# Reading an antibody interface on IscA, swap by swap

The target is IscA, the Fe-S cluster assembly iron-binding protein, from Beutenbergiaceae; the sequence may be a single domain of it.

Target sequence: MLTLTENAQTAVNEIAASADLPQGGGLRIAPSASQPGGLDLGLAPEPVPGDQVIETGAVPVFVEPQASEALDALTLDTAPAQPGQPGPAFQLTPQAATA

The binder is an antibody Fv, a heavy and a light chain, with residues numbered straight along each chain as shown.

Starting binder: VH: QVQLVQSGAEVKKPGSSVKVSCKASGGNIILSVNSWVRQAPGQGLEWMGWISLLFRKTNYAQKFQGRVIITADESSNTAYMELNSLKSEDTAVYYCAKRDLFNLKKEGEDYNSMKMIWGQGTMVTVSS VL: DIVLTQTPLSLPVSLGDQASISCRSSQSLLDSDGDNLLHWYLQKPGQSPKLLIYKASNRASGVPDRFSGSGSGTDFTLKISRVEAEDLGVYFCSQDHIDFPITFGAGTKLELK

Folding the sequences together gives this model.
């Protein structure tokens, strides 16, 4: 399943802290509706039925089932921020060999 | 910063095929959405298709469906566009482009740029 | 397919002039989040296109603030407050809304009088 680095967990917590997120809310990862072939990352007040729930210590991460399948062998990490980008940047890296 | 370097110019006869490569440096092309766009001499831009290896999915413009194959090779960090059954109307500069995989939304806003990084282009000339 | 209509197709200017380019879409480019999925590119001779403005009004990184975008839904405008020599070239609008293909306007050539 998708894993997060400590840097990614910190970034998720920072995003959540800037919002009035209800108890049980977290960051949701889903296939992008507006950018086909990509991923949307956004705050959600609760998981959608069928979401994978990943505990991060403070704020959970919810992963939509199709995205969960695609991300299964990957790790979410932070990336260097692009100039003019208002929030943290993320990248994906392969997990250590799973075979 | 990501750079996209494409293969060199090609001259082809009608009915043949061409395969243009697009090698990425400074980033992983496989974990991005890779698009192909062409521009005939003196004409506008025409989108051909994209590939997402994350979702193992391709999408081709209807005009090119059945003639275009877009692939990517993770080990060489290279994307490819193959166009078959070439016609003189296929004479154009062919560009590869990359956009970010992630769209970070905060309060309903998209914070990641829809920025595309473009290759230098590959001239393909189809003539008898 | 979504058709993007640019006007004018050729825009002769003097350096220091203000320039204004229009892009009209055959259907609304608003997505469900209220974003306009309309982008502007500049292509200089012999070069690949470079992004100037994304989502109608946001300047891409490194783009001077003399460039501004406006509009919503179907009608969009790119403005250059004071044209410099490096701004000459062909300007394209593009869209990547919803059930797509991606489409481009025909281009506006910004050239010296």
């Amino acid at each position: 399943m998708l894993t997060l680095t400590e840097n990614a967990q910190t970034a998720v917590n920072e995003i959540a802290a800037s919002a009035d997120l209800p108890q049980g809310g977290g960051l949701r990862i889903a296939p992008s509706a507006s950018q086909p072939g990509g991923l949307d990352l956004g705050l959600a007040p609760e998981p959608v039925p069928g979401d994978q729930v990943i505990e991060t210590g403070a704020v959970p991460v919810f992963v939509e089932p199709q995205a969960s399948e695609a991300l299964d062998a990957l790790t979410l990490d932070t990336a260097p921020a692009q100039p003019g980008q208002p929030g943290p940047a993320f990248q994906l890296t392969p997990q250590a060999a799973t075979a | 910063q990501v750079q996209l370097v494409q293969s060199g110019a090609e001259v082809k006869k009608p009915g043949s095929s061409v395969k243009v490569s697009c090698k990425a440096s400074g980033g992983n092309i496989i974990l991005s959405v890779n698009s192909w766009v062409r521009q005939a001499p003196g004409q506008g831009l025409e989108w051909m298709g994209w590939i997402s290896l994350l979702f193992r999915k391709t999408n081709y413009a209807q005009k090119f469906q059945g003639r275009v194959i877009i692939t990517a090779d993770e080990s060489s960090n290279t994307a490819y566009m193959e166009l078959n059954s070439l016609k003189s109307e296929d004479t154009a500069v062919y560009y590869c482009a990359k956009r970010d995989l992630f769209n970070l939304k905060k309060e309903g806003e998209d914070y990641n740029s829809m920025k595309m990084i473009w290759g230098q282009g590959t001239m393909v000339t189809v003539s008898s | 397919d979504i058709v993007l209509t640019q006007t004018p197709l050729s825009l002769p200017v003097s350096l220091g002039d203000q320039a204004s380019i229009s892009c009209r879409s055959s259907q609304s480019l608003l997505d469900s989040d209220g974003d306009n999925l309309l982008h502007w590119y500049l292509q200089k001779p012999g070069q690949s296109p470079k992004l100037l403005i994304y989502k109608a009004s946001n300047r891409a990184s490194g783009v001077p603030d003399r460039f501004s975008g406006s509009g919503s839904g179907t009608d969009f405008t790119l403005k250059i407050s004071r044209v410099e020599a490096e701004d000459l070239g062909v300007y394209f609008c593009s869209q990547d809304h919803i059930d797509f293909p991606i489409t481009f306007g025909a281009g506006t050539k910004l050239e010296l009088k």

Every structure here is a model, and every change in binding is a computed prediction, not a measurement.

## Trial 1: heavy L31V/L101V, light L37R

Heavy L31, in CDR-H1, touches the target's L92. Heavy L101, in CDR-H3, lies against G38 and L39 and pairs backbone to backbone with L39. Light L37, in CDR-L1, only grazes S34. The first two swaps shorten a nonpolar side chain; the third brings in a positive charge.

The modelled interaction gets much stronger, and all three swaps are carried forward. V31 still meets L92. V101 keeps its pairing with L39, and its backbone now also hydrogen-bonds to Q35, as does that of heavy D100. R37 makes only slight contacts with the S34 to P36 loop. Perhaps the smaller valine lets CDR-H3 settle closer to this loop, but the trial cannot separate the three swaps.

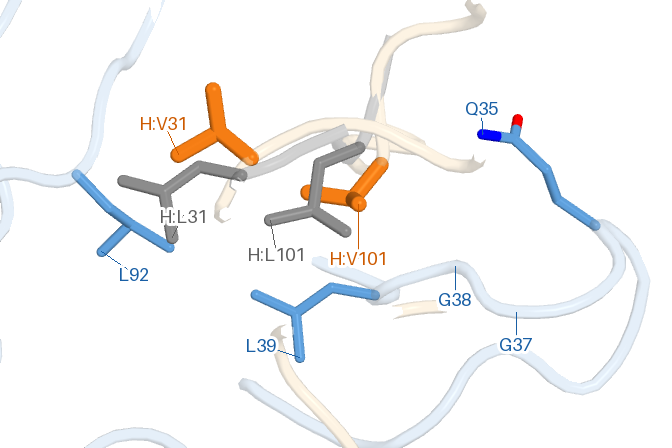
Close-up of heavy L31V and L101V, with old side chains in gray, new ones in orange and the target's Q35, G37, G38, L39 and L92 in blue. Dashes in these pictures mark polar contacts in a single prediction; the text follows the consensus of the predictions, so the two can differ.

## Trial 2: heavy V31I/S52V/F102H

V31 sits on L92. Heavy S52, in CDR-H2, hydrogen-bonds through its side chain to the backbone of G37. Heavy F102, in CDR-H3, is the most buried of the three, touching L39, L41, L76, F90, Q91 and L92.

This triple swap is predicted to be severely damaging, so the current lead stays. I31 adds contact with L74, and V52 still touches G37 but without the hydrogen bond. H102 bonds to the backbone of F90 and touches Q91, losing the leucines. A likely reason is that histidine is too polar for such a greasy patch, though losing the S52 bond may matter too.

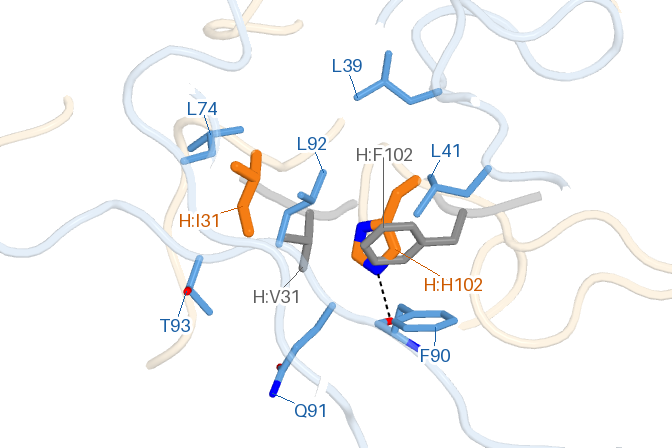
Close-up of heavy V31I and F102H beside the target's L39, L41, L74, F90, Q91, L92 and T93.

## Trial 3: heavy L104A/K106I/S113P

All three positions are in CDR-H3. L104 covers I15, L41 and F90. K106 lies along I15 and hydrogen-bonds to S18. S113 has no lasting contact with the target.

The new design is expected to be a stronger binder, by a plain margin, and becomes the current lead. A104 makes only light contact with L41 and F90, while I106 rests on I15 and L43, and P113 reaches Q85. Nearby, heavy E107 gains A19 and L43, and heavy Y111 gains F90. The salt bridge between heavy K105 and the target's D40 is lost. Isoleucine probably suits the nonpolar I15 and L43 better than a charged lysine, but the swaps were not tested singly.

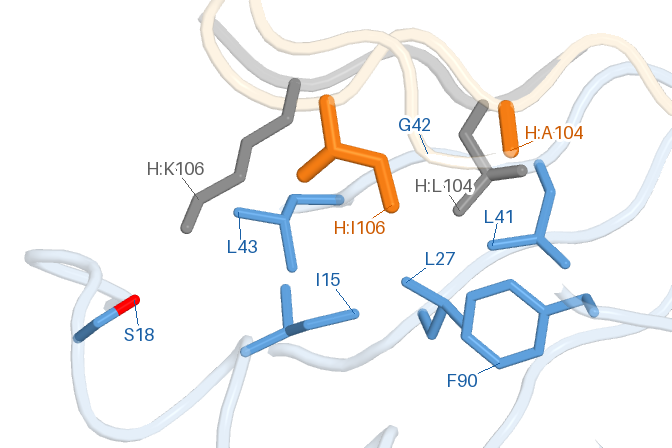
Close-up of heavy L104A and K106I beside the target's I15, S18, L27, L41, G42, L43 and F90.

## Trial 4: heavy V33I/F102L

V33, in CDR-H1, touches G37. F102 still fills the nonpolar patch formed by L39, L41, L76, F90, Q91 and L92, and its backbone hydrogen-bonds to Q35.

Together the two swaps are predicted to be advantageous, again plainly, and both are kept. I33 now reaches Q35 as well as G37. L102 holds every side-chain contact except L76, though the backbone bond to Q35 disappears. Both new residues are nonpolar, which fits their surroundings; the contacts do not show why leucine would beat phenylalanine.

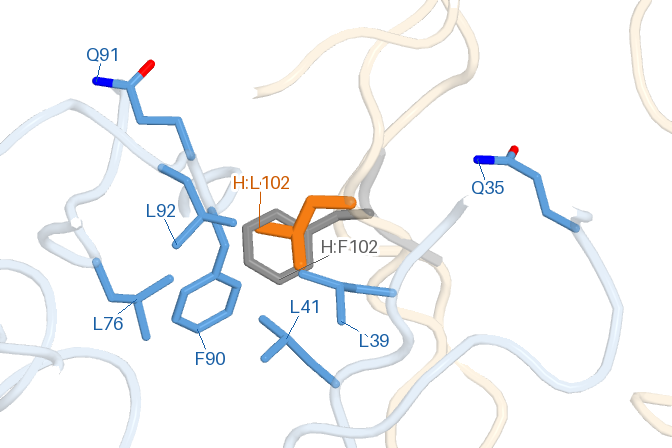
Close-up of heavy F102L beside the target's Q35, L39, L41, L76, F90, Q91 and L92.

## Trial 5: heavy L102F/A104L/Y111L

Two of these swaps restore earlier residues. L102 touches L39, L41, F90, Q91 and L92, and A104 touches L41. Y111, late in CDR-H3, spans I15, P86, G87 and F90.

The modelled interaction gets far weaker, and the current lead is unchanged. F102 regains L76 and L104 regains F90, yet L111 merely brushes P86, G87 and P88. Heavy I106 lets go of L41, and E107 of L43. Crowding from the larger side chains at 102 and 104 is one possible cause; the loss of Y111's contacts is another.

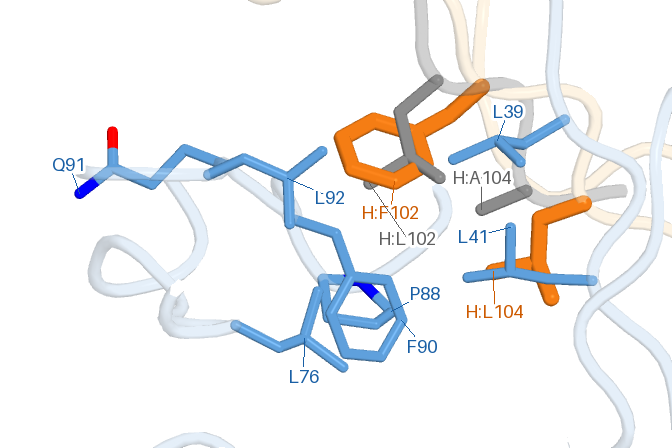
Close-up of heavy L102F and A104L beside the target's L39, L41, L76, P88, F90, Q91 and L92.

## Trial 6: heavy V31A/R56Q/Y111E

V31 now touches both L74 and L92. Heavy R56, in CDR-H2, has no lasting contact. Y111 again covers I15, P86, G87 and F90.

This version is expected to be a weaker binder, and none of it is kept. A31 holds L92 but loses L74, Q56 is as idle as R56 was, and E111 comes only slightly near Q85. K105 regains its salt bridge with D40, evidently without making up the difference. A charged glutamate is a poor stand-in for tyrosine beside I15 and F90, which may explain part of the loss.

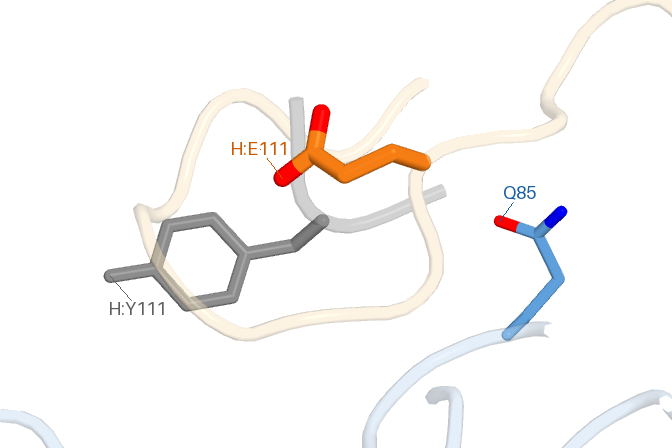
Close-up of heavy Y111E, with the old binder laid onto the new pose, beside the target's Q85.

## Trial 7: heavy I33Q/D100P

I33 touches Q35 and G37. D100, in CDR-H3, hydrogen-bonds to Q35 through its backbone, not its acidic side chain.

The pair is predicted to be damaging, and the current lead stands. Q33's side chain gains a hydrogen bond to the backbone of P36 but gives up the contacts with Q35 and G37. P100 loses the backbone bond and only skims Q35. One new polar bond apparently does not repay these two losses, whose shares cannot be told apart.

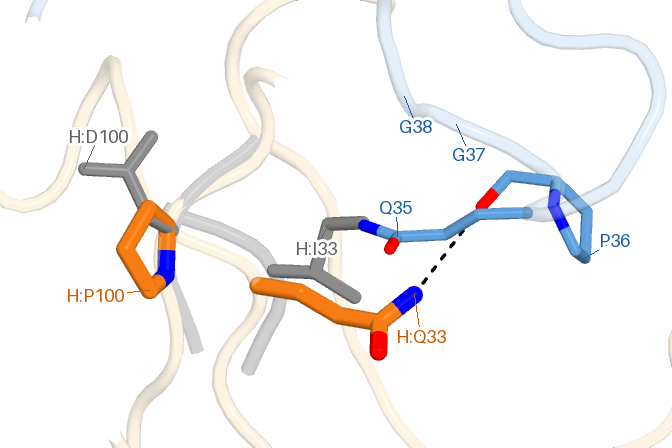
Close-up of heavy I33Q and D100P beside the target's Q35, P36, G37 and G38.

## Trial 8: heavy N28W/L54N, light D96T

Heavy N28, in CDR-H1, touches P94. Heavy L54, in CDR-H2, sits between L39 and A70. Light D96, in CDR-L3, makes slight contact with S34 and P36.

Predicted binding falls sharply, and the swaps are dropped. W28 extends to T93 and P94. N54 bonds to the backbone of A70 but no longer covers L39, and T96 touches nothing steadily. Light D31 also loses S34. The polar asparagine likely fits beside L39 less well than leucine does, though it is only one of three swaps.

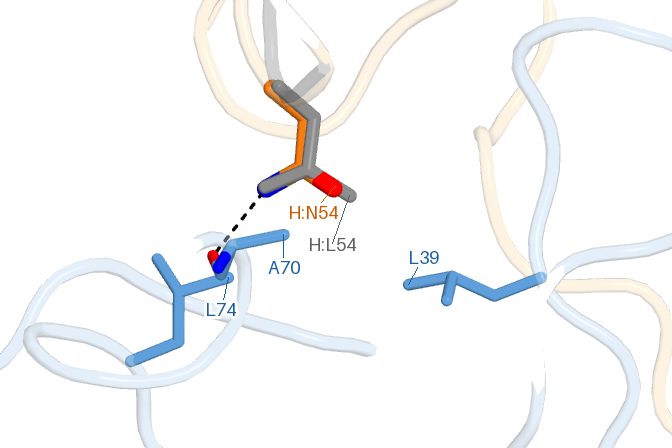
Close-up of heavy L54N beside the target's L39, A70 and L74.

## Trial 9: heavy V31M/F55Y/E107L

V31 touches L74 and L92. Heavy F55, in CDR-H2, covers P31, G37, G38 and L39. E107 lies against A19 and L43.

The outcome is a large predicted loss, so the current lead remains. Y55 keeps every contact of F55, adds A70 and hydrogen-bonds to the backbone of G38. M31 trades L74 for Q91, and L107 leaves A19 and L43 for glancing contacts. Heavy A104 and I106 both lose L41. The gains at 55 make the size of the drop hard to explain from contacts alone.

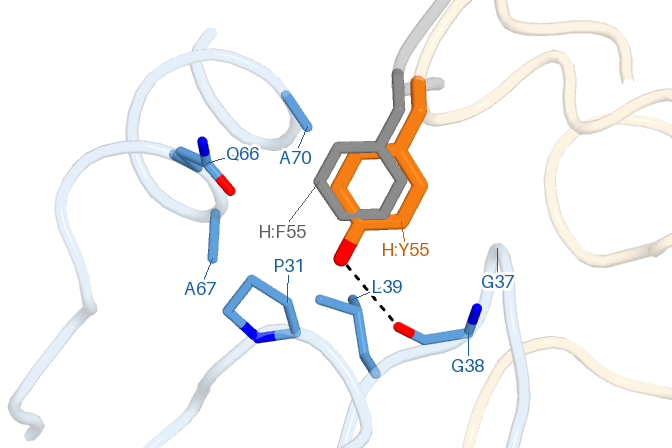
Close-up of heavy F55Y beside the target's P31, G37, G38, L39, Q66, A67 and A70.

## Trial 10: heavy V101L/N112F, light D33N

V101 pairs with L39, touches G38 and bonds to Q35 through its backbone. Heavy N112, in CDR-H3, touches F90 and bonds to its backbone. Light D33, in CDR-L1, hydrogen-bonds to S34 but sits near D40, which has the same negative charge.

Binding is predicted to be much weaker, and no swap is carried forward. L101 keeps its pairing with L39 but loses Q35 and G38. F112 still touches F90, without the hydrogen bond. N33 keeps its bond to S34 and removes the like charges, yet that does not rescue the design. The bulkier leucine may fit poorly near G38, which would agree with the first trial, where the opposite swap was part of a gain.

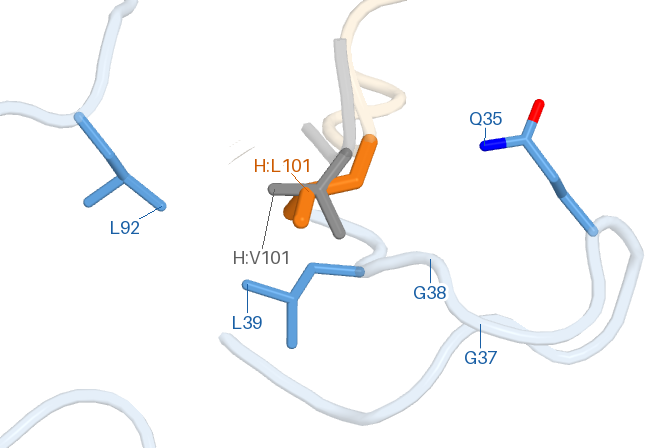
Close-up of heavy V101L beside the target's Q35, G37, G38, L39 and L92.

## Trial 11: heavy N28Y/D100S/Y111A

N28 touches P94, D100 bonds to Q35 through its backbone, and Y111 spans I15, P86, G87 and F90.

The modelled interaction gets weaker, and the current lead holds. Y28 gains T93, and S100 preserves the backbone bond. A111, however, touches nothing steadily, most likely because alanine is too short to replace tyrosine. Losses at heavy F55, A104 and I106 accompany this, while K105 regains its salt bridge with D40.

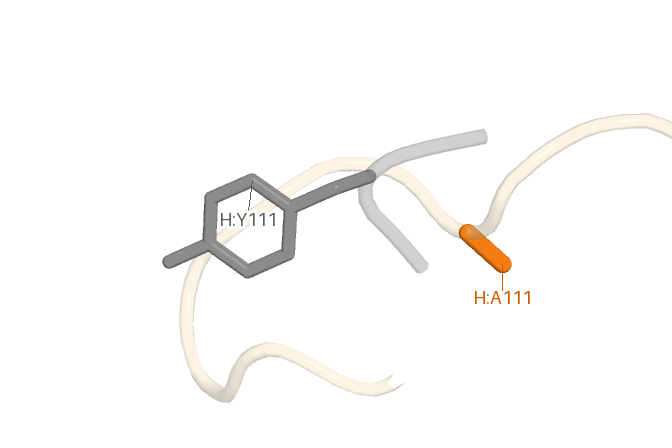
Close-up of heavy Y111A, with the old binder laid onto the new pose and no target residue close enough to be drawn.

## Trial 12: heavy L54Y/N103A

L54 touches L39 and A70. Heavy N103, in CDR-H3, pairs by backbone with L39 and L41, while its side chain hydrogen-bonds to D40 and to the backbone of L39.

The double swap is predicted to be damaging, and neither half is kept. Y54 reaches L39, A67, A70, L71 and L74 and bonds to the backbone of A67. A103 retains only the backbone pairing, since alanine has no polar group with which to replace the side-chain bonds. That loss may outweigh the wider contact at 54.

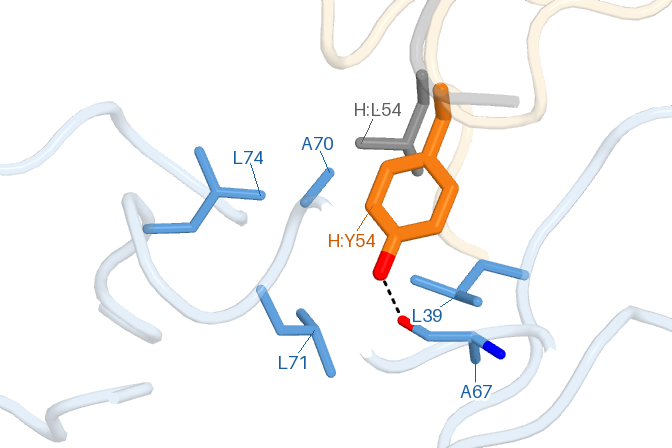
Close-up of heavy L54Y beside the target's L39, A67, A70, L71 and L74.

## Trial 13: heavy N103L/I106T

N103 makes the same backbone and side-chain bonds as before. I106 nestles among I15, L41, G42 and L43.

This design is expected to be a far weaker binder, so the current lead stays put. L103 keeps the backbone pairing but none of the side-chain bonds, and T106 holds only I15. Both swaps run against their surroundings: a nonpolar residue faces D40, and a more polar one faces the leucines.

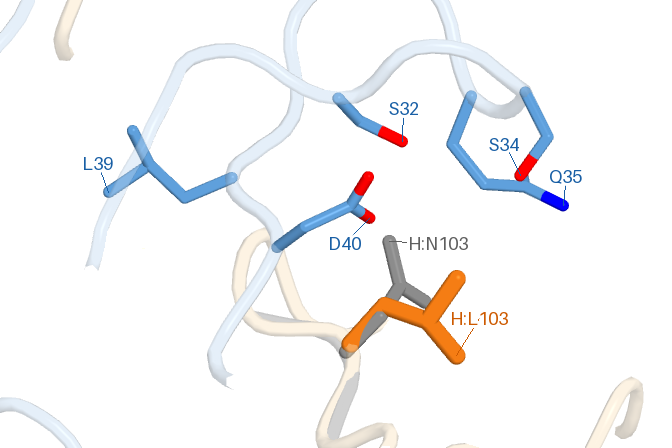
Close-up of heavy N103L beside the target's S32, S34, Q35, L39 and D40.

## Trial 14: heavy N103T/K105G/D110Y

N103 is again bonded to L39, L41 and D40. K105 makes slight contact with L41, and heavy D110, also in CDR-H3, makes slight contact with P86.

A large predicted loss follows, and the current lead is retained. T103 hydrogen-bonds to S32, D40 and the backbone of L39, but its backbone pairing with L41 is gone. G105 still only grazes L41, and Y110 touches nothing steadily. The whole pose shifts, with A104 moving from L41 to D40, so the drop cannot be pinned on any one residue.

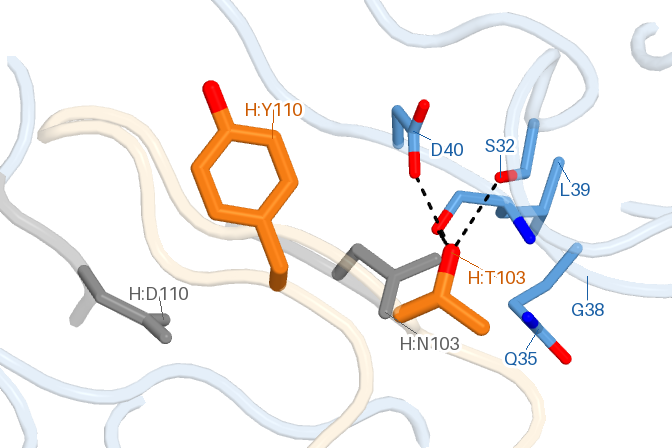
Close-up of heavy N103T and D110Y beside the target's S32, Q35, G38, L39 and D40.

## Trial 15: heavy N28P/I106V/Y111I

N28 touches P94, I106 sits among I15, L41, G42 and L43, and Y111 spans I15, P86, G87 and F90.

The trio is predicted to be tolerated, with binding about the same; with no gain, the swaps are not adopted. P28 keeps P94, V106 keeps I15 and L43, and I111 keeps only F90. Staying nonpolar at 106 and 111 may be what preserves most of the interaction.

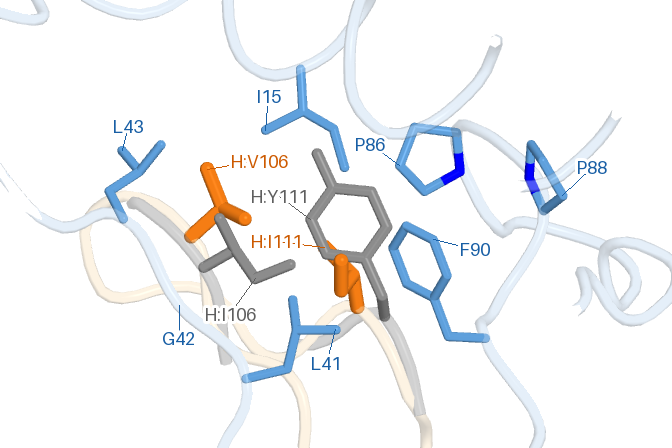
Close-up of heavy I106V and Y111I beside the target's I15, L41, G42, L43, P86, P88 and F90.

## The best design

The overall best is the lead set in trial 4. It carries heavy L31V, V33I, L101V, F102L, L104A, K106I and S113P, plus light L37R, and is predicted to bind far better than the start.

Final binder: VH: QVQLVQSGAEVKKPGSSVKVSCKASGGNIIVSINSWVRQAPGQGLEWMGWISLLFRKTNYAQKFQGRVIITADESSNTAYMELNSLKSEDTAVYYCAKRDVLNAKIEGEDYNPMKMIWGQGTMVTVSS VL: DIVLTQTPLSLPVSLGDQASISCRSSQSLLDSDGDNRLHWYLQKPGQSPKLLIYKASNRASGVPDRFSGSGSGTDFTLKISRVEAEDLGVYFCSQDHIDFPITFGAGTKLELK

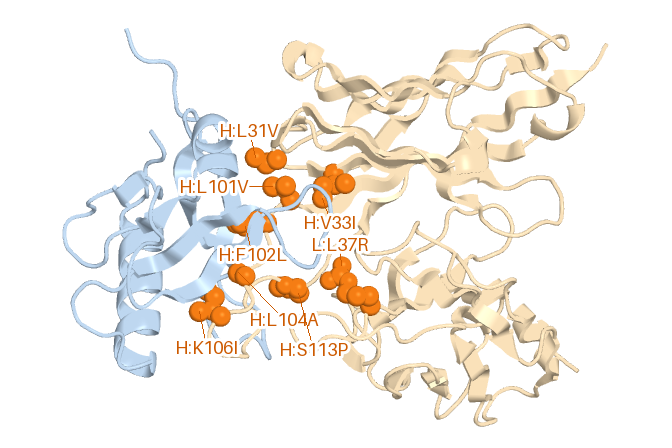
The whole final complex, with the target in pale blue, the binder in pale orange and the side chains that differ from the start as orange spheres.

## What this target wants from a binder

The predictions favor a heavy-chain interface centered on CDR-H3. Position 102 needs a nonpolar side chain against L39, L41, F90 and L92: leucine is in the best design, phenylalanine served earlier leads, and histidine appeared in a large loss. Position 106 also favors a nonpolar residue, isoleucine or perhaps valine, near I15 and L43. At 101 and 104, the smaller valine and alanine appear in gains and the larger leucine in losses, always alongside other swaps.

Position 103 favors asparagine, which bonds to D40 and the backbone of L39. Alanine, leucine and threonine all came with losses, even though threonine kept those bonds, so hydrogen bonding alone is not the full account. At 111, tyrosine is the safest choice; isoleucine was tolerated, but leucine, alanine and glutamate were in weaker designs.

In CDR-H1 and CDR-H2, the predictions favor valine at 31, isoleucine at 33 and leucine at 54, all nonpolar, with F55 and W50 beside the P36 to L39 stretch. What to avoid is polar or charged side chains in the leucine-rich patch, and added bulk where CDR-H3 already fits closely. A new contact or hydrogen bond is no guarantee of a gain: several weaker designs had both. Because every trial combined swaps, these remain leanings to test one residue at a time.